# Editing a minibinder against an Azospirillum DUF4384 protein

The target is a DUF4384 domain-containing protein from Azospirillum, possibly a single domain of it: MPDLSALRTALTEFHCAELEVAVGKDQRIAISGLTAGDTDPDSLALLAQDFLTGQRAAVEIERVSPALCEPLTLIGPFRASNAGSAASLSIRFKEAAGTSFVDGQDLMFDIVAPDFPAHLQVDYFTSDGDVIHLLPNPLEISGRVESGAVRRLGERGAGGRFWSVGPPYGHELIVVVASPAPLFAAPRPEAEAVASYLPALKQALDSAAPATVATARFLKTRAP

The starting design is a 63-residue minibinder: DRKNRRLVTYVEPLEEFYDPKDGKYKKLYRAKYSYRDKKDGELKFRDFYVYEDEDGKREVVDE

Here is the predicted structure of the unmutated complex.
């Protein structure tokens, strides 16, 4: 039996990537995902052979805008802390194929809180080097969640902010940071350039409590 | 400009009314989208208005 847990852990170390391992009906191991960095499919195949005792893995990687790598790099240590947690912070879309959104579709998703009372910062990074802050927002000024709670964002009629996807289409990134205290004392602008935001985020993360964790998910937007 | 409506934000509902020609209730929303102004490189917002019918069909209104 190949050790998929060790392989999955090794895959989390790839720069600016979201990679997953699956076992197909023919018992073949497949590695698939997205990279905003320079992840090389041949290097992945070689790595997989080392973990799978020589068994070949099929590799299918899609490249996305390098602009999405900057936020991933910054939160890297916090993603690593999250991966080591027994009750990790996660982002869940409603559909199994739900990381793909068609123009005009509502952007709705769940955040599963870590195993401590936390404040969430939820950011939508575009391939054009912008960030749109989904939480906190003017209608939902608190990102607070109880330990292990599920917080839904983007639900119509729930009294909060909601969004629909639109052009330009392509891959985008949702980043969630969960920290014992809010990352920012004052509200951020609702949207800003990543170049303006990341220094502020870095400063906040440098001062963040040790329990702080982060996670991220790529999503795709498409024309109708 | 429909090419620059990334992640449309629905800011607030303004009204709900019955349209007798369609036989449906409709909601009017103030919405906004962000864009990067080429002149100064700053990220900016533009408000617009949109009707949504009972089926979720949306139609942009003149601003």
């Amino acid at each position: 039996m190949p050790d998929l847990s060790a392989l999955r852990t090794a895959l989390t170390e790839f720069h600016c990537a979201e990679l997953e391992v699956a076992v197909g009906k023919d018992q073949r191991i497949a590695i698939s995902g997205l990279t905003a960095g320079d992840t090389d499919p041949d290097s992945l195949a070689l790595l997989a052979q080392d973990f799978l005792t020589g068994q070949r893995a099929a590799v299918e990687i899609e490249r996305v805008s390098p602009a999405l790598c900057e936020p991933l790099t910054l939160i890297g240590p916090f993603r690593a802390s999250n991966a080591g947690s027994a009750a990790s912070l996660s982002i869940r879309f409603k559909e199994a194929a739900g990381t793909s959104f068609v123009d005009g579709q509502d952007l709705m998703f769940d955040i599963v809180a870590p195993d401590f009372p936390a404040h969430l910062q939820v950011d939508y990074f575009t391939s054009d080097g912008d960030v749109i802050h989904l939480l906190p927002n003017p209608l939902e000024i608190s990102g607070r969640v109880e330990s292990g709670a599920v917080r839904r964002l983007g639900e119509r009629g729930a009294g909060g902010r909601f969004w629909s996807v639109g052009p330009p289409y392509g891959h985008e990134l949702i980043v969630v940071v969960a920290s014992p205290a809010p990352l920012f004392a004052a509200p951020r602008p609702e949207a800003e350039a990543v170049a303006s935001y990341l220094p502020a985020l870095k400063q906040a993360l440098d001062s963040a409590a040790p329990a702080t964790v982060a996670t991220a998910r790529f999503l795709k937007t498409r024309a109708p | 400009d429909r090419k620059n409506r990334r992640l449309v934000t629905y800011v607030e509902p303004l009204e709900e009314f019955y349209d007798p020609k369609d036989g449906k209730y409709k909601k009017l929303y103030r919405a906004k989208y962000s864009y990067r102004d080429k002149k100064d490189g700053e990220l900016k917002f533009r408000d617009f208005y949109v009707y949504e019918d009972e089926d979720g069909k949306r139609e942009v209104v003149d601003e």

The site centers on a target strand running from Phe162 to Gly166, followed by a loop with Pro167 and Pro168. The binder's first strand pairs with it through backbone hydrogen bonds. Nearby on the target lie the largely nonpolar side chains of Leu107, Tyr124, Ile132 and Trp163, along with charged ones such as Asp128, Asp130, Arg156, Arg161 and Glu190.

All structures and binding effects described here are computed, not measured. Each mutant is compared with the reference, meaning the best design so far, and every edit is to the binder.

## 1. L7M+V8Y+L43H

In the binder's first strand, Leu7 nestles against target Leu107, Tyr124, Ile132 and Trp163, while Val8 makes a backbone hydrogen bond to Ser164. Binder Leu43, in the fifth strand, rests on target Asp130, Ala191 and Glu192.

Due to these edits, the predicted interaction is undermined, and they are dropped. No reliable bound structure emerges. Disturbed nonpolar packing is plausible, but no single edit can be blamed.

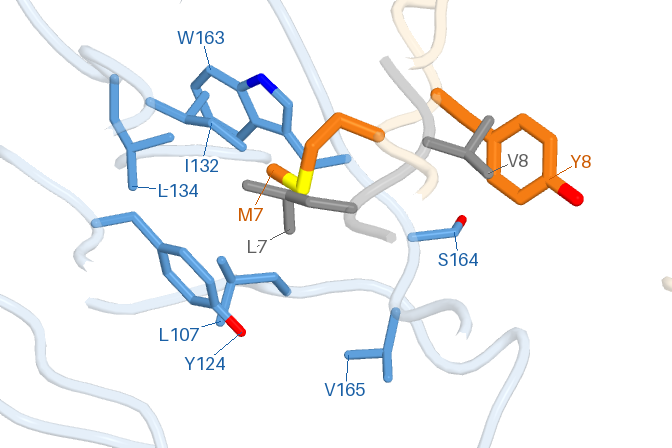
L7M and V8Y near target Leu107, Tyr124, Trp163 and Ser164, with old side chains gray, new ones orange and target residues blue. These views use one predicted model apiece and draw its polar contacts as dashes; a bond that most other predictions lack is treated as absent in the text.

## 2. N4Y

Binder Asn4 sits in the opening loop and only grazes target Pro167.

The thing to know about N4Y is that it leaves the predicted interaction about where it was, so Asn4 stays. The tyrosine lies against target Pro168. Aromatic rings often pair well with proline, but this peripheral contact seems to add little.

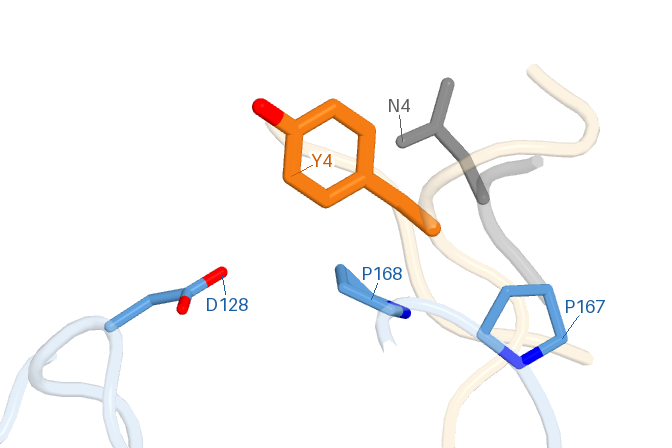
N4Y with target Asp128, Pro167 and Pro168.

## 3. R6Y

Binder Arg6, just before the first strand, forms salt bridges with target Asp128 and Glu172, leans on Thr126 and Pro168, and hydrogen-bonds to the backbone of Pro167 and Pro168.

If R6Y is tested, it should come out level with the reference, which is kept. Tyrosine gives up the salt bridges but keeps the packing, hydrogen-bonds to target Ser127 and Asp128, and extends the backbone pairing to Gly166. These gains may offset the lost charge.

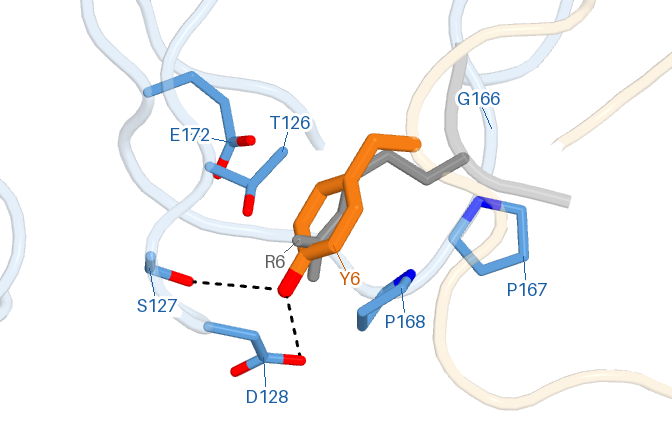
R6Y among target Thr126, Ser127, Asp128, Pro168 and Glu172.

## 4. K3R+R6E+L43K

Binder Lys3 brushes target Pro167 and Pro168, Arg6 pairs with Asp128 and Glu172, and Leu43 covers Ala191 and its neighbors.

With these edits applied, predicted binding is reduced, and they are discarded. The mutant has no dependable docked position. Glu6 would put a negative charge among target carboxylates, a likely penalty, though the other edits may contribute.

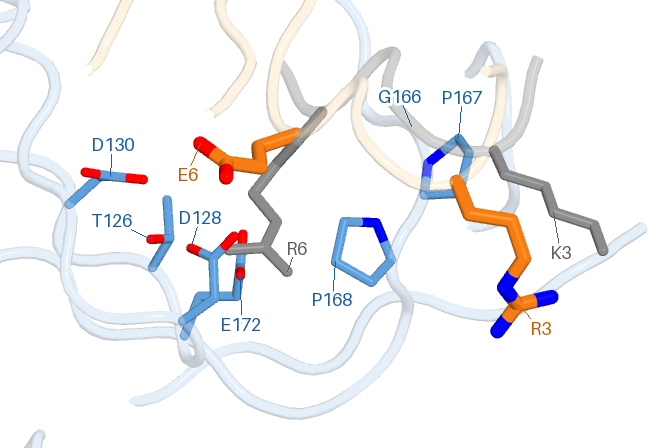
R6E and K3R near target Asp128, Asp130, Pro167 and Glu172.

## 5. N4I+R6F+R36Y

Binder Asn4 hardly reaches target Pro167. Arg6 makes its salt bridges to Asp128 and Glu172, and Arg36, in the fourth strand, makes one to Asp130.

Provided these edits are present, the binder's hold is expected to loosen, so the reference stands. The model cannot place the mutant convincingly. Removing both arginines may leave the acidic patch short of partners, and phenylalanine lacks tyrosine's hydrogen-bonding hydroxyl, but the effects cannot be separated.

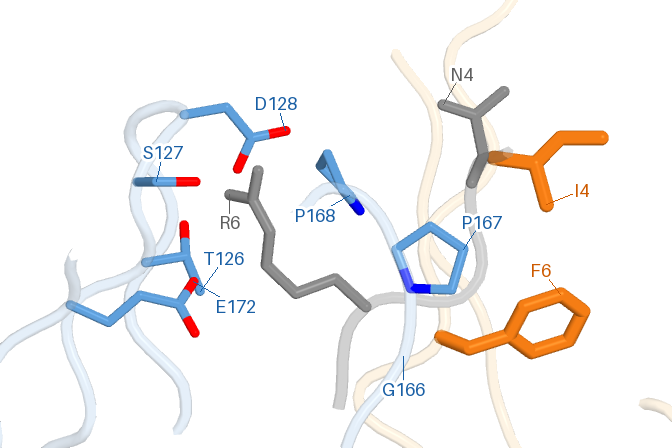
R6F and N4I near target Thr126, Asp128, Pro168 and Glu172.

## 6. Y10F

Binder Tyr10, in the first strand, pairs its backbone with target Phe162, packs against Phe162, Trp163 and Ser164, and hydrogen-bonds to Ser164.

Carrying Y10F, the binder is predicted to bind much as before, and the edit is not adopted. Phenylalanine keeps the backbone bond and aromatic packing but lets go of Ser164, which binder Arg58 picks up. The hydroxyl therefore looks dispensable.

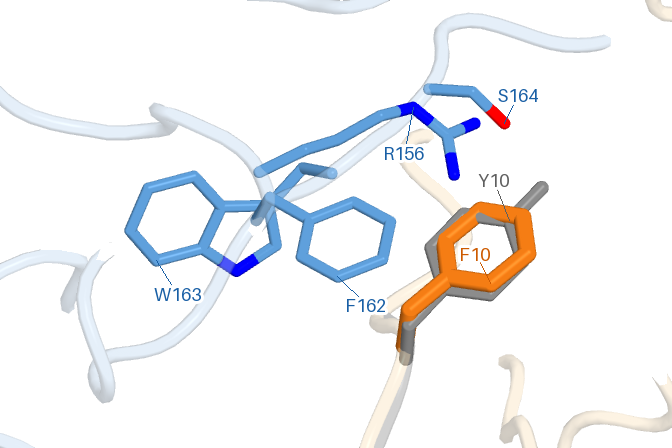
Y10F beside target Arg156, Phe162, Trp163 and Ser164.

## 7. V8W

Binder Val8 engages target Ser164 through its backbone.

After V8W, the modelled interaction is essentially undisturbed, and Val8 remains. Tryptophan preserves the backbone bond and finds no packing of its own, while binder Tyr10 loses contact with target Trp163 and Ser164. This position appears to contribute mainly through its main chain.

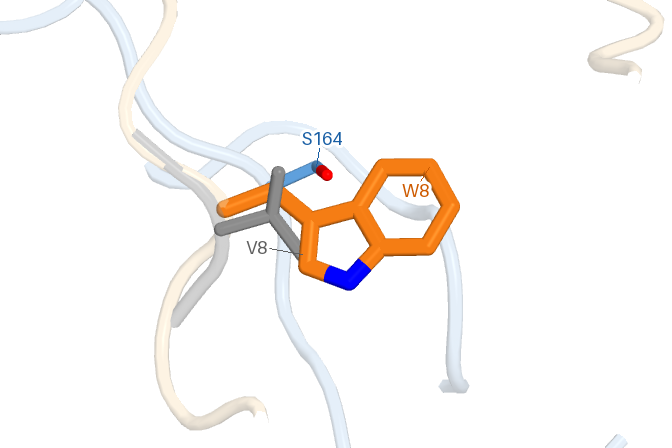
V8W next to target Ser164.

## 8. L7F

Binder Leu7 occupies the pocket formed by target Leu107, Tyr124, Ile132 and Trp163.

The point about L7F is that it leaves predicted binding roughly unchanged, so leucine is retained. Phenylalanine touches the same residues and also reaches target Leu134, but binder Arg5 and Arg6 lose their hydrogen bonds to the proline loop. The larger ring may fill more space at the price of shifting the adjoining backbone.

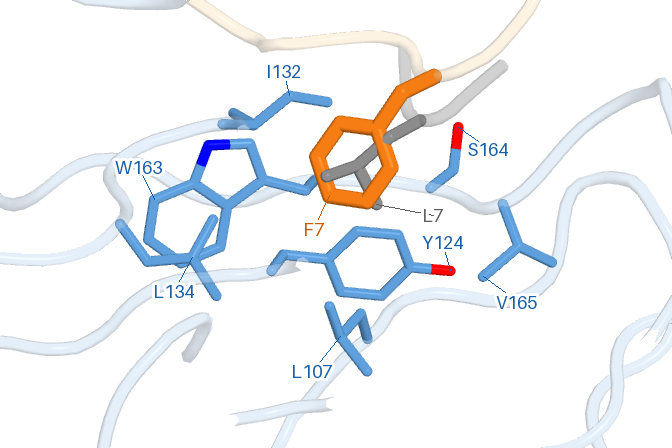
L7F among target Leu107, Tyr124, Ile132, Leu134 and Trp163.

## 9. L7H

This edit again replaces binder Leu7, in its pocket beside target Ile132 and Trp163.

If L7H is tested, it should fall behind the reference, and it is set aside. No trustworthy complex is obtained. Since phenylalanine fits, a ring as such is unlikely to be the problem. More probably, histidine's polar nitrogens are costly to bury in a greasy pocket.

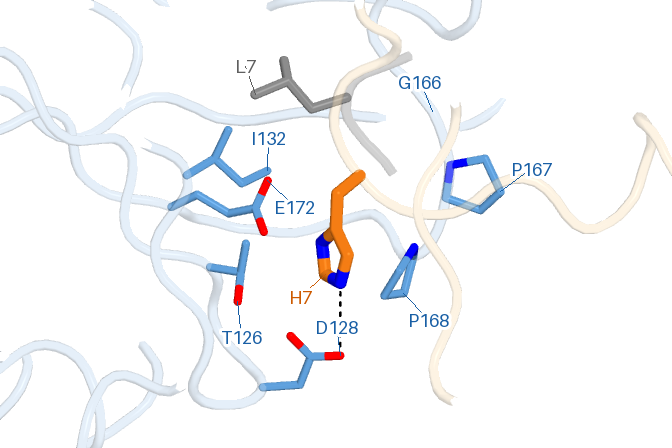
L7H with target Thr126, Asp128, Ile132 and Pro167.

## 10. N4W

Binder Asn4 lies at the rim of the interface, in glancing contact with target Pro167.

With N4W applied, binding is presumably maintained, and the reference is unchanged. Tryptophan likewise only skims Pro167. Together with N4Y, this suggests that aromatic bulk buys little here.

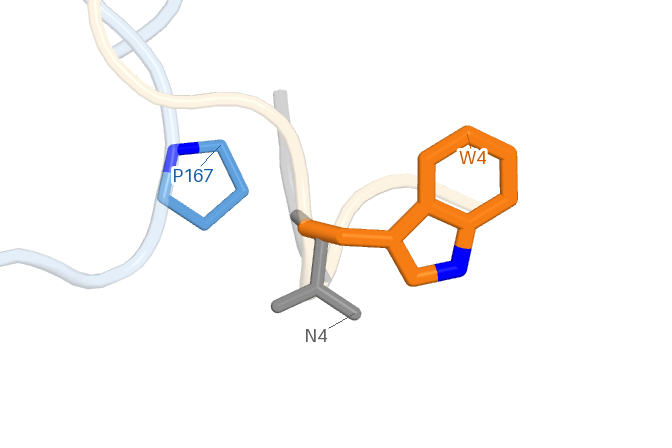
N4W near target Pro167.

## 11. S34Y

Binder Ser34, in the fourth strand, has no consistent contact with the target.

Provided S34Y is present, the binder's hold is predicted to tighten, and this mutant becomes the reference. Tyrosine packs against target Ile132 and Ala191 and hydrogen-bonds to Glu190, while binder Phe45 gives up its contacts with Glu190 and Ala191. The likely advantage is that tyrosine spans a gap serine cannot, offering a ring to the nonpolar surface and a hydroxyl to its polar edge.

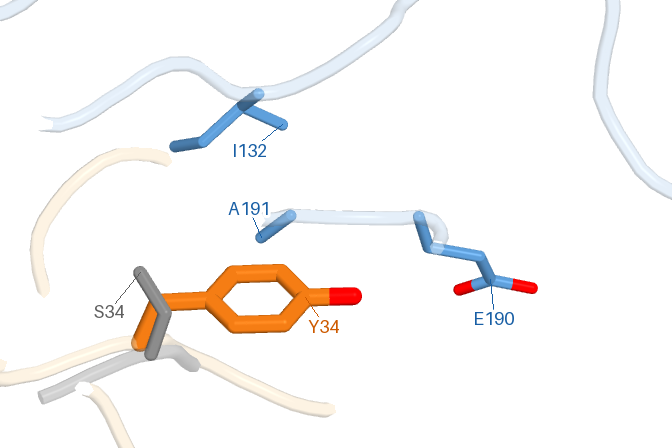
S34Y with target Ile132, Glu190 and Ala191.

## 12. R6M+Y10R+E52I

Binder Arg6 faces the target's acidic patch, Tyr10 lies against Phe162, and Glu52, in the sixth strand, forms a salt bridge with Arg156.

So edited, the binder is predicted to bind far less readily, and the edits are rejected. The bound arrangement is too uncertain to interpret. Salt-bridging side chains and an aromatic ring vanish together, and Arg10 could be repelled by target Arg156, so several causes are possible.

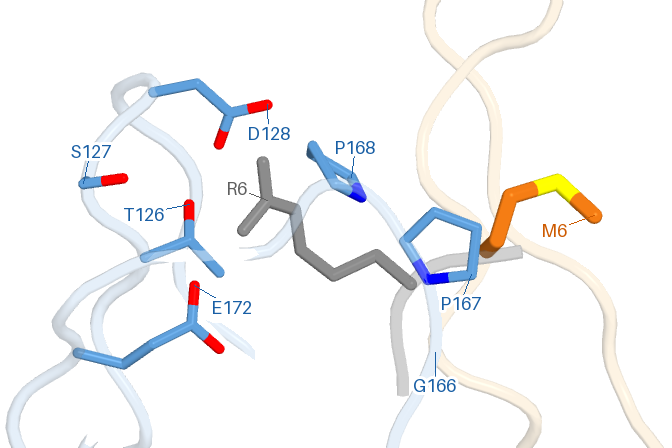
R6M near target Thr126, Asp128, Pro168 and Glu172.

## 13. A31P

Binder Ala31 lies in a loop just before the fourth strand and makes no lasting target contact.

Due to A31P, the predicted interaction is greatly reinforced, making this the new reference. Proline does not engage the target either. Elsewhere, binder Arg6 gains a backbone bond to target Gly166, Val11 packs against Leu139, and Tyr29 hydrogen-bonds to Arg156, while Tyr10 releases Trp163 and Ser164. These shifts do not clearly explain so large a gain. Proline restricts backbone rotation and may steady the binder in a suitable shape.

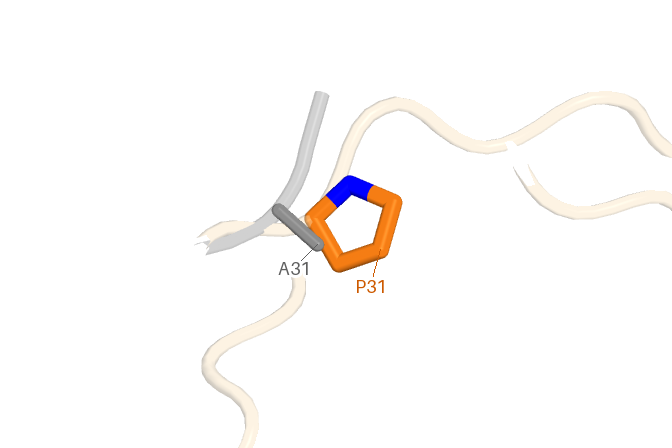
A31P, with no target residue close enough to be drawn.

## 14. K3N+T9I+E12P

Binder Lys3 skims the target's proline loop, and Thr9, in the first strand, rests on Arg161 and Trp163. Binder Glu12, in the following loop, just reaches target Gly157 and Gly159.

The thing to know about this set is that it leaves the modelled interaction much the same, so it is not kept. Ile9 adds packing with target Glu190 and Pro12 settles against Gly159, but binder Tyr34 loses Ile132 and Phe45 again comes away from Glu190 and Ala191. Gains and losses may cancel.

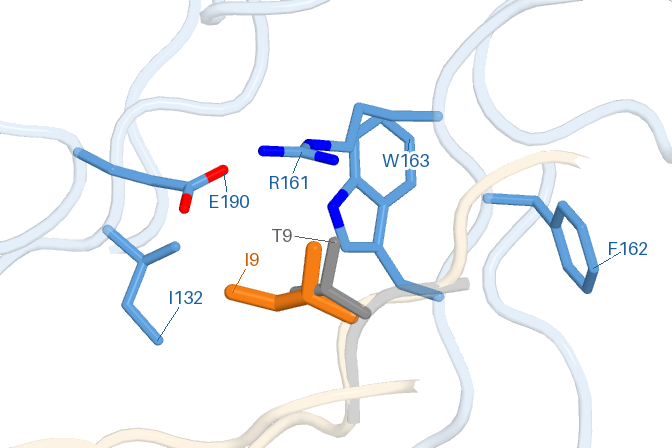
T9I among target Ile132, Arg161, Trp163 and Glu190.

## 15. K3N+T9I+V11G

Binder Lys3 and Thr9 start as before, near the target prolines and against Arg161 and Trp163, respectively. Binder Val11, just past the first strand, packs against target Leu139.

If this mutant is tested, it should come out ahead of the reference, which it now replaces. Asn3 stays peripheral, Ile9 reaches target Glu190, and Gly11 lightly touches Leu139 and Gly160 through Phe162. Binder Glu12 now lies on target Gly159, and Arg6 trades its Glu172 salt bridge for one with Asp130.

The comparison with mutant 14 points toward V11G, whose flexibility may help the strand's end settle. However, that mutant also carries E12P, and V11G is never tried alone, so the credit stays with the combination.

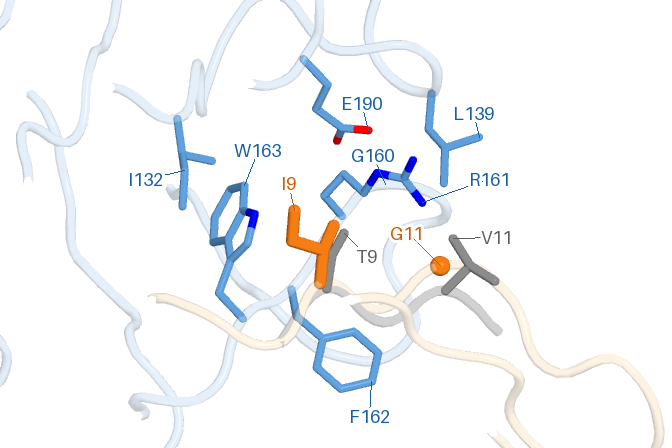
T9I and V11G near target Leu139, Arg161, Phe162, Trp163 and Glu190.

## 16. R5V+I9R+Y10I

Binder Arg5, in the opening loop, forms a salt bridge with target Asp103 and both packs and backbone-bonds with Pro167. Ile9 contacts target Arg161, Trp163 and Glu190, and Tyr10 pairs with Phe162.

With these edits applied, predicted binding is sharply reduced, and none is carried forward. No credible binding mode is found. Arg9 would sit beside the like-charged target Arg161, while the other edits remove a salt bridge and an aromatic ring. Any of these could matter.

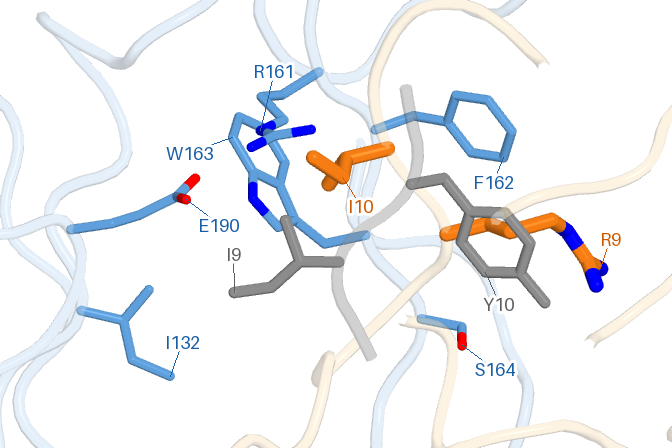
I9R and Y10I, laid onto the reference's pose, near target Arg161, Phe162, Trp163 and Glu190.

## 17. I9T+P20E+K32R

Binder Ile9 packs against target Arg161, Trp163 and Glu190, while Pro20 sits in a loop without steady target contact. Binder Lys32, in the fourth strand, pairs with target Glu190 but lies close to the positive Arg161.

Provided these edits are present, the binder's grip is expected to hold about steady, and the reference stays. Thr9 and Arg32 both lose Glu190, Arg32 remains near Arg161, and Glu20 finds no partner. Neither lost contact seems essential, although new ones from binder Arg6 to target Pro168 and Arg58 to Gly104 could compensate.

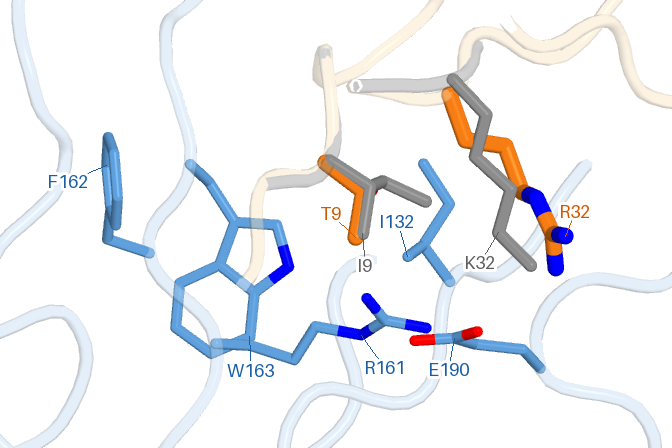
I9T and K32R near target Ile132, Arg161, Trp163 and Glu190.

## The resulting design

The best design is mutant 15, which carries K3N+T9I+V11G+A31P+S34Y: DRNNRRLVIYGEPLEEFYDPKDGKYKKLYRPKYYYRDKKDGELKFRDFYVYEDEDGKREVVDE

Its predicted binding is far better than that of the starting design, and its interface is modelled with confidence.

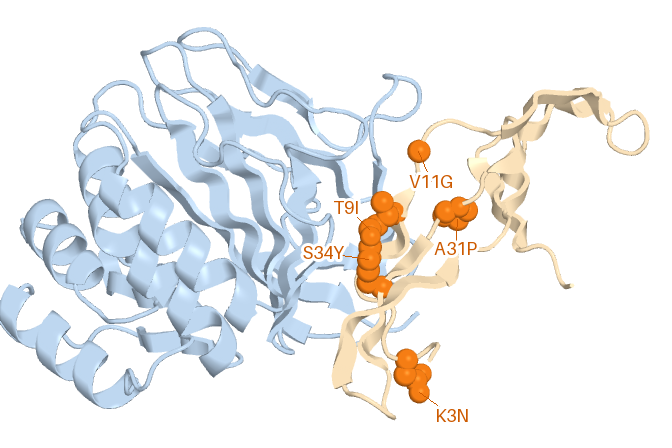
The whole final complex, with the target pale blue, the binder pale orange and side chains that differ from the start as orange spheres.

## What this target wants from a binder

The predictions favor a binder whose residues 5 to 10 run along the target from Pro167 to Phe162, held by backbone hydrogen bonds. Binder position 7 needs a nonpolar side chain, leucine or phenylalanine, for the pocket beside target Trp163. Position 9 accepts isoleucine or threonine, position 10 accepts tyrosine or phenylalanine against target Phe162, and positions 4 and 8 tolerate bulk without benefit.

Around this core, the predictions favor tyrosine at binder position 34, facing target Glu190 and Ala191, and proline at 31, which gives the largest gain without a contact of its own. Glycine at 11 is part of a favored combination. Position 6 suits arginine or tyrosine, both able to donate hydrogen bonds to target Asp128. The best design also matches charges at the rim, pairing binder Arg5, Arg36, Glu52 and Arg58 with target Asp103, Asp130, Arg156 and Asp106, respectively.

The clearest thing to avoid is histidine, and probably other polar side chains, at binder position 7. The predictions also argue against an acid at 6, arginine at 9 or 10, replacing Leu43 with a polar residue, and removing several salt bridges at once, though these warnings come only from combined edits.